The binder, an antibody Fv, covers a patch of a DUF4258 domain-containing protein from Eubacteriales, made of helical surfaces, neighbouring loops and a little strand. All structures and binding effects here are computed by a model rather than measured.

Target sequence: MGTYVANPNIKVDWTQYAEHAAERMQQRGMTQEMVNNIVKNGKVLSQNNGNKFAYITQEGVAIVSKEGKLITAWSSEDFDSSILEIISKLFGK

Starting design: VH: QVQLKQSGPGLVQPSQSLSITCTVSGFSLTSVSAHWVRQSPGKGLEWLGVIFLAGYTLYNTPFTSRLSINKDNSKSQVFFKMNSLQSNDTAIYYCARTAVPGGKPLDYWGQGTLVTVSA VL: DILLTQSPVILSVSPGERVSFSCRASQSVSNVLHWYQQRTNGSPRLLIKYATQSVSGIPSRFSGSGSGTDFTLSINSVESEDIADYYCQQSANYPRTFGAGTKLELK

Predicted structure:
Amino acid sequence: MGTYVANPNIKVDWTQYAEHAAERMQQRGMTQEMVNNIVKNGKVLSQNNGNKFAYITQEGVAIVSKEGKLITAWSSEDFDSSILEIISKLFGK
Amino acid sequence: QVQLKQSGPGLVQPSQSLSITCTVSGFSLTSVSAHWVRQSPGKGLEWLGVIFLAGYTLYNTPFTSRLSINKDNSKSQVFFKMNSLQSNDTAIYYCARTAVPGGKPLDYWGQGTLVTVSA
Amino acid sequence: DILLTQSPVILSVSPGERVSFSCRASQSVSNVLHWYQQRTNGSPRLLIKYATQSVSGIPSRFSGSGSGTDFTLSINSVESEDIADYYCQQSANYPRTFGAGTKLELK
Repeated sequence: MGTYVANPNIKVDWTQYAEHAAERMQQRGMTQEMVNNIVKNGKVLSQNNGNKFAYITQEGVAIVSKEGKLITAWSSEDFDSSILEIISKLFGK
Repeated sequence: QVQLKQSGPGLVQPSQSLSITCTVSGFSLTSVSAHWVRQSPGKGLEWLGVIFLAGYTLYNTPFTSRLSINKDNSKSQVFFKMNSLQSNDTAIYYCARTAVPGGKPLDYWGQGTLVTVSA
Repeated sequence: DILLTQSPVILSVSPGERVSFSCRASQSVSNVLHWYQQRTNGSPRLLIKYATQSVSGIPSRFSGSGSGTDFTLSINSVESEDIADYYCQQSANYPRTFGAGTKLELK
């Protein structure tokens, strides 16, 4: 999943988000408001040599590039055992 | 014992608003997503929307302009409001839940609220 | 939106017989398909989750099979209390969608 880092304070650039990618996000039950909150409040893992970041909360996960492009997101209804294990380590469980 | 109990509004005039309260017991609203589904002769079972743990909502596209779902976790209540009702909104309205994390089936349902929109 | 097509519209069987309900999805829903029973004047009741998984409190005569687009609910020996409507529902995508239902009646 990546290496734990301080929040890099990247704002998601919704203008770069393709319409079909927005449709798939809504099909998964993810809104822009949810993603923005995950990015603001999440614990962060650096991926791909710092080119993208995983923002993790107990409600959802968002993957964002260092340029602010949303790559993917999913809510807690889609959490698997892998992400639950990561959440346990990050949130002291 | 898990329960979802719904208020019963009855008759609604065209163009007016519908409000239904779903009061839950046996679980916390912080451990579920709450969904609303209606059932009508014309369209059968139709999913209307959901309120997630933190209060974010998602509505079925035809209802985005007139549907509002809210909740009060401390009172164990979920609130459904739909504006501008027409005769084809006559249906039985249900609240239902999914357990999170990892849950997707609607495992418990309210008793339903019959809503009739007068001509 | 994912369309769920249930067949037949009505199943008429004798008590003790095996019965099967069909649900077909317009695109793959993987295993994220659930079955509900609704008796007259009742609310839907979850019978089978994730295509094949049992639900606590549901009689063992109910079972589910399938994945992708073709799903089956089965009752291996129908009882009079099983008279109801049966619905499939997908949770692979929002909006959630339901089939139109299959009515089970006894001869």

Binder residues are marked HC (heavy chain) or LC (light chain) and numbered sequentially along each chain, not by an antibody scheme. Unmarked residues belong to the target. Each trial is compared with the parent sequence, the best design up to that point.

## Trial 1

In CDR-H3, HC Gly102 forms a backbone hydrogen bond with Ser76, and HC Gly103 grazes Glu77. Is predicted binding up, down or flat after HC G102S/G103K?

Result: Down sharply. The model cannot place the variant reliably. The loop may need glycine's flexibility or small size to lie against the target.

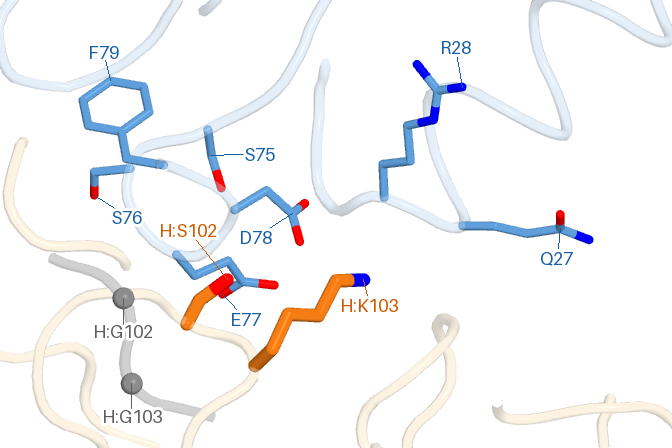
HC G102S/G103K on the parent's pose near Ser76, Glu77 and Asp78, with old side chains gray, new ones orange and target residues blue. These views use one predicted model apiece and draw its polar contacts as dashes; the text counts only contacts that most of the models share.

## Trial 2

HC Ala54 hydrogen-bonds to Glu59 through its backbone, while HC Lys104 rests on Glu77 and forms a salt bridge with Asp78. Does HC A54Y/K104H raise, lower or preserve predicted binding?

Result: Lowers it. HC Tyr54 packs against Glu59 without the hydrogen bond, and HC His104 stays on Glu77 and hydrogen-bonds to Asp78. HC Val100 loses Glu77, and HC Pro101 and HC Gly102 lose Ser76, so a loosened CDR-H3 may be the cost.

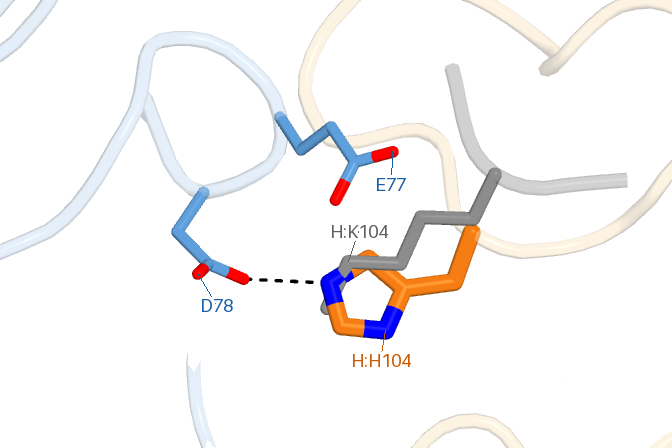
HC K104H beside Glu77 and Asp78.

## Trial 3

HC Phe52 lies against Met34, and HC Pro101 against Ser76, Phe79 and Leu84. Does HC F52Y/P101D help or hurt predicted binding?

Result: Hurts badly, with no dependable pose. Aspartate plausibly suits neither the hydrophobic Phe79 and Leu84 nor the acidic residues nearby, though the tyrosine may contribute.

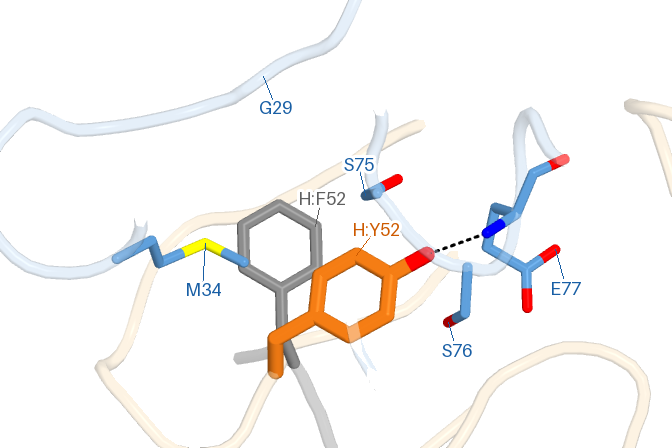
HC F52Y with Gly29, Met34 and Ser75 to Glu77.

## Trial 4

In CDR-H2, HC Leu53 brushes Glu59, and HC Leu58 brushes Gln26 and Gly29. Does modelled binding go up, go down or stay flat with HC L53H/L58D?

Result: Far down, and the model settles on no convincing complex. Such light original contacts do not explain so large a loss.

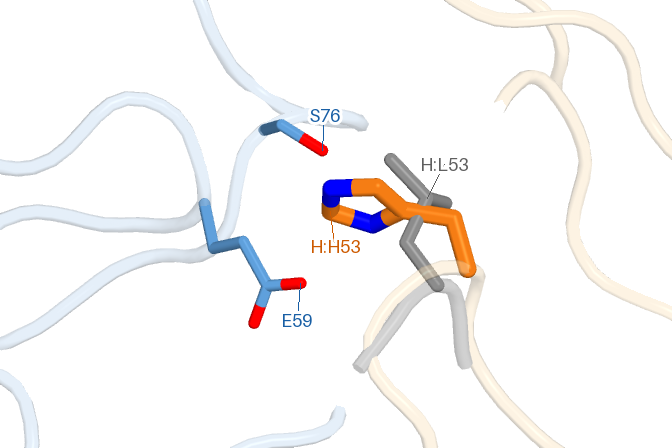
HC L53H on the parent's pose, near Glu59 and Ser76.

## Trial 5

HC F52P/L53Y replaces the phenylalanine on Met34 and the leucine at the edge of Glu59. Is binding expected to be raised, lowered or preserved?

Result: Greatly lowered. The binder shifts, putting HC Pro52 on Glu77 and HC Tyr53 on Ser76. Other contacts form with these target residues, but HC Tyr56 loses its hydrogen bond to Asn37, and CDR-H3 loses packing. Proline may distort CDR-H2.

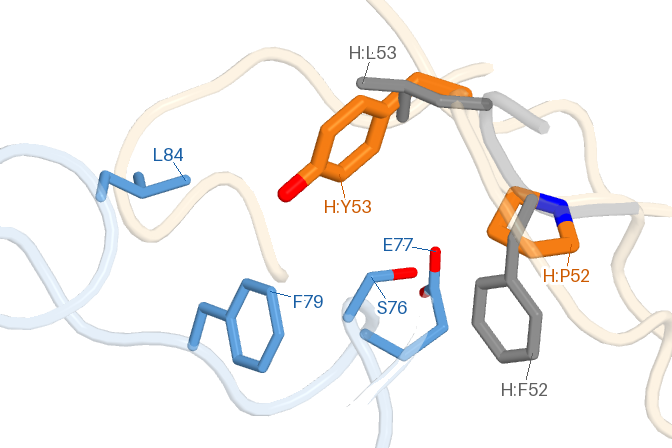
HC F52P/L53Y near Ser76, Glu77, Phe79 and Leu84, with the parent laid onto the new pose.

## Trial 6

HC F52G/L53I alters the same residues facing Met34 and Glu59. Is it predicted to help or hurt binding?

Result: Hurts. In a different pose, HC Gly52 only skims Glu77, while HC Ile53 makes a backbone hydrogen bond with Glu77 and leans on Asp78. Losing the side chain against Met34 may remove an anchor.

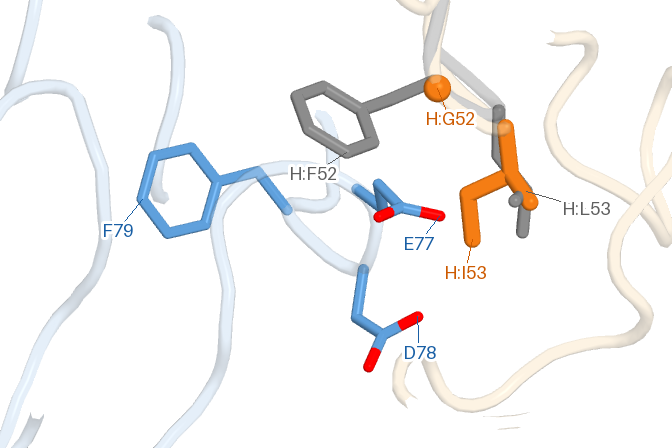
HC F52G/L53I near Glu77, Asp78 and Phe79, with the parent laid onto the new pose.

## Trial 7

HC Phe52 contacts Met34, and HC Leu58 only just reaches Gln26 and Gly29. After HC F52R/L58Y, is computed binding up, down or flat?

Result: Up, and this becomes the parent sequence. HC Arg52 keeps the Met34 contact and hydrogen-bonds to the backbone of Arg28 and Gly29, while HC Tyr58 covers Gly29 and Thr31. HC Leu53 settles against Glu59, and LC Tyr94 gains a backbone hydrogen bond to Gln26. Arginine probably fits because its long stem packs while its tip donates hydrogen bonds, although either replacement could drive the gain.

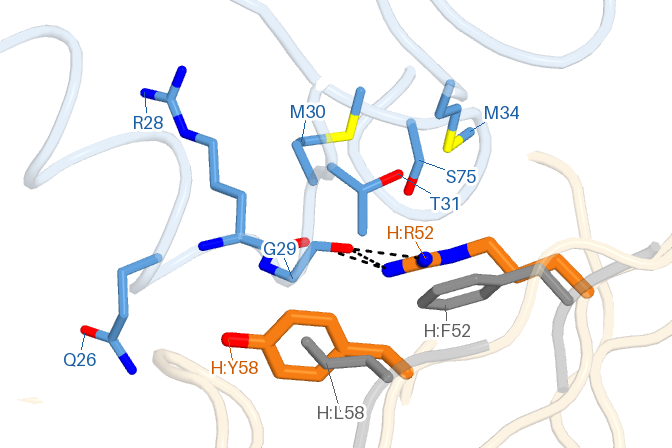
HC F52R/L58Y with Arg28, Gly29, Thr31 and Met34.

## Trial 8

HC Ser33, in CDR-H1, has no lasting target contact, and HC Leu53 now rests on Glu59. Does HC S33Y/L53V raise, lower or preserve modelled binding?

Result: Raises it, and both replacements carry forward. HC Tyr33 packs against Glu77 and hydrogen-bonds to Ser75, Ser76 and the backbone of Ser76 and Glu77. HC Val53 hardly reaches Glu59, and HC Tyr58 leaves Thr31. The likeliest explanation is that tyrosine spans a gap serine cannot.

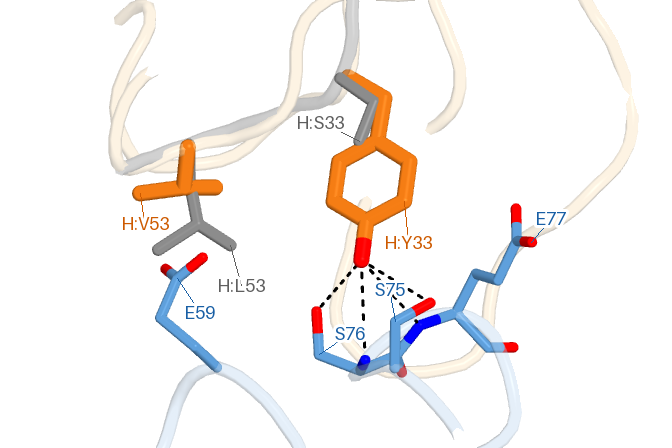
HC S33Y/L53V with Glu59, Ser75, Ser76 and Glu77.

## Trial 9

In CDR-L3, LC Ala92 grazes Gln27. LC Tyr94 packs along Gln27, Arg28, Gly29 and Glu77, hydrogen-bonding to Gln26 and Gln27 through its backbone and to Glu77 through its side chain. Does LC A92S/Y94F help or hurt expected binding?

Result: Hurts badly. The pose shifts, LC Ser92 has no stable contact, and LC Phe94 only brushes Gln27. LC Asn93 loses Gln27, and HC Ala54 stops packing against Glu59. The tyrosine hydroxyl may be what holds the ring in place.

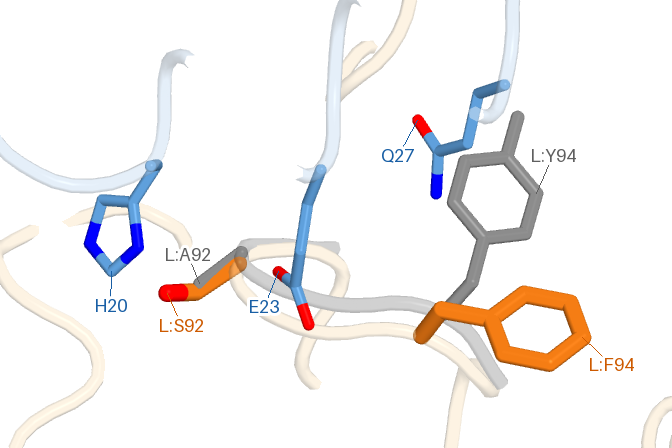
LC A92S/Y94F near His20, Glu23 and Gln27, with the parent laid onto the new pose.

## Trial 10

HC Pro101 sits against Phe79 and Leu84, and HC Gly103 skims Glu77. Is predicted binding up, down or flat after HC P101Y/G103L?

Result: Down steeply, with no trustworthy pose. Both side chains are larger and may crowd a closely fitted loop.

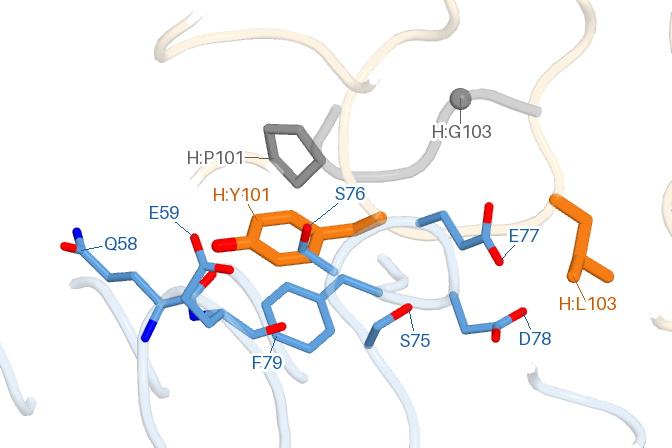
HC P101Y/G103L on the parent's pose, near Glu59 and Ser75 to Phe79.

## Trial 11

HC Arg52 contacts Met34 and the backbone of Arg28 and Gly29, while LC Arg96 forms a salt bridge with Glu77. Would HC R52G with LC R96K raise, lower or preserve computed binding?

Result: Lowers it. Neither new residue holds a contact, and HC Tyr33 loses its hydrogen bonds to Ser76 and Glu77. HC Tyr58 picks up Thr31 and the Gln26 backbone, apparently too little to compensate. Lysine keeps the charge but may lack arginine's reach.

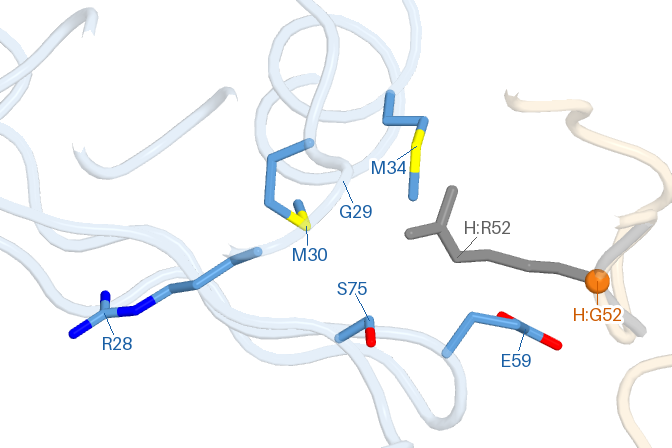
HC R52G near Arg28, Gly29 and Met34.

## Trial 12

HC Arg52 engages Arg28, Gly29 and Met34, HC Val53 grazes Glu59, and HC Ala54 packs against Glu59 and hydrogen-bonds to it. Does HC R52F/V53D/A54N help or hurt modelled binding?

Result: Hurts greatly, leaving no reliable pose. Phenylalanine cannot make arginine's hydrogen bonds, but it is tolerated in the starting design, so repulsion between HC Asp53 and Glu59 is also a suspect.

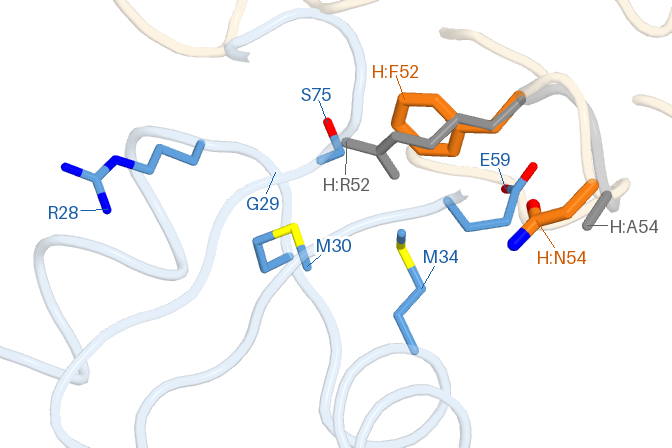
HC R52F/A54N on the parent's pose, near Arg28, Gly29, Met34 and Glu59.

## Trial 13

HC Ala54 contacts Glu59, HC Lys104 contacts Glu77 and Asp78, and LC Val32 has no steady partner. Is expected binding up, down or flat after HC A54N/K104H with LC V32K?

Result: Up, and all three enter the parent sequence. HC His104 packs against Glu77 and hydrogen-bonds to its backbone and to Asp78. HC Asn54 keeps only the packing on Glu59, LC Lys32 makes no stable contact, and HC Tyr56 loses its hydrogen bond to Asn37. The contacts do not clearly explain the gain. Since K104H also appears in trial 2, its value may depend on the surrounding residues.

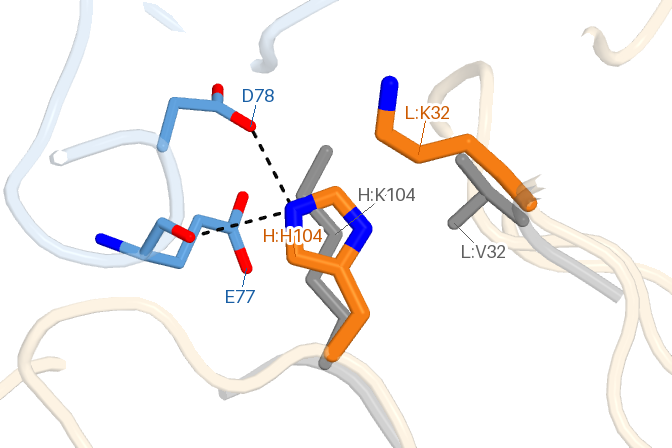
HC K104H and LC V32K with Glu77 and Asp78.

## Trial 14

HC Gly103 lightly touches Glu77, and LC Asn93 lies against Gln27. Does HC G103K with LC N93S raise, lower or preserve predicted binding?

Result: Lowers it greatly. HC Lys103 forms a salt bridge with Asp78 and HC Gly102 gains a backbone hydrogen bond with Glu77, but LC Ser93 scarcely reaches Gln27. HC Tyr33 loses hydrogen bonds to Ser75 and the Ser76 backbone, and HC Val100 leaves Glu77. The new charge pair seems to come at the expense of the surrounding fit.

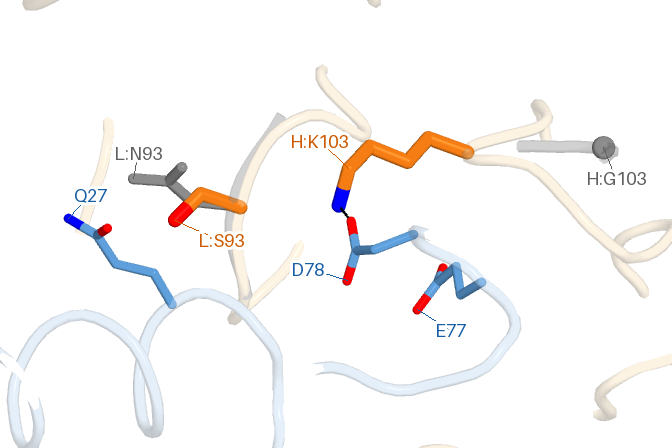
HC G103K and LC N93S near Gln27, Glu77 and Asp78, with the parent laid onto the new pose.

## Trial 15

HC Tyr58 covers Gly29, and HC Gly103 brushes Glu77. Is HC Y58Q/G103Y expected to help or hurt binding?

Result: Hurts badly, and the model finds no credible placement. Every variant replacing HC Gly103 fares much worse, suggesting little room there, though each also carries another replacement.

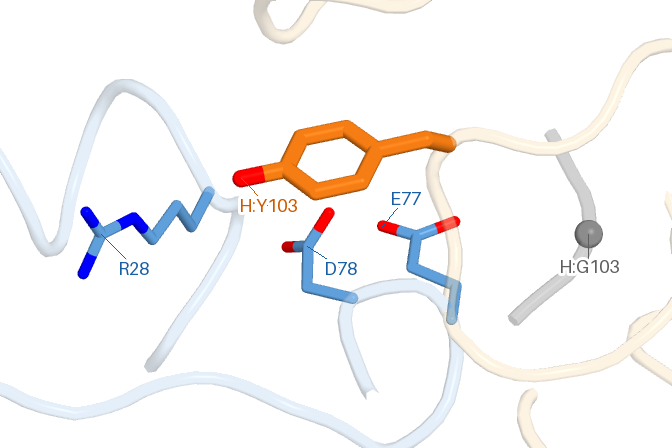
HC G103Y on the parent's pose, near Arg28, Glu77 and Asp78.

## What the target wants

The best design comes from trial 13 and carries HC S33Y/F52R/L53V/A54N/L58Y/K104H with LC V32K. Its interface is modelled with confidence, and its predicted binding is far better than the starting design's.

Final design: VH: QVQLKQSGPGLVQPSQSLSITCTVSGFSLTSVYAHWVRQSPGKGLEWLGVIRVNGYTYYNTPFTSRLSINKDNSKSQVFFKMNSLQSNDTAIYYCARTAVPGGHPLDYWGQGTLVTVSA VL: DILLTQSPVILSVSPGERVSFSCRASQSVSNKLHWYQQRTNGSPRLLIKYATQSVSGIPSRFSGSGSGTDFTLSINSVESEDIADYYCQQSANYPRTFGAGTKLELK

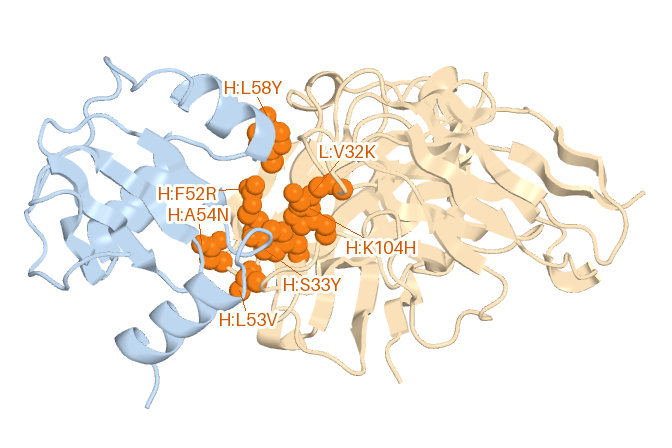
The final complex, with the target pale blue, the binder pale orange and side chains that differ from the start as orange spheres.

The predictions favor surrounding Ser75 to Asp78 with hydrogen-bond donors: tyrosine at HC 33 and LC 94, arginine at LC 96 and, in this setting, histidine at HC 104. They also favor a long donor, arginine, at HC 52 for Met34 and the Arg28 and Gly29 backbone. Tyrosines supply packing, at HC 56 against Glu33, Met34 and Asn37 and at HC 58 against Gly29, while LC Asn93 and LC Tyr94 hold Gln27. CDR-H3 fares best with HC Val100 on Glu77, compact HC Pro101 on Phe79 and Leu84, and glycines at HC 102 and 103.

Replacements are always tested together, so individual roles remain inferred. The predictions argue against bulk at HC 101 to 103, aspartate at HC 53, 58 or 101, glycine or proline at HC 52, and removing the hydroxyl of LC Tyr94.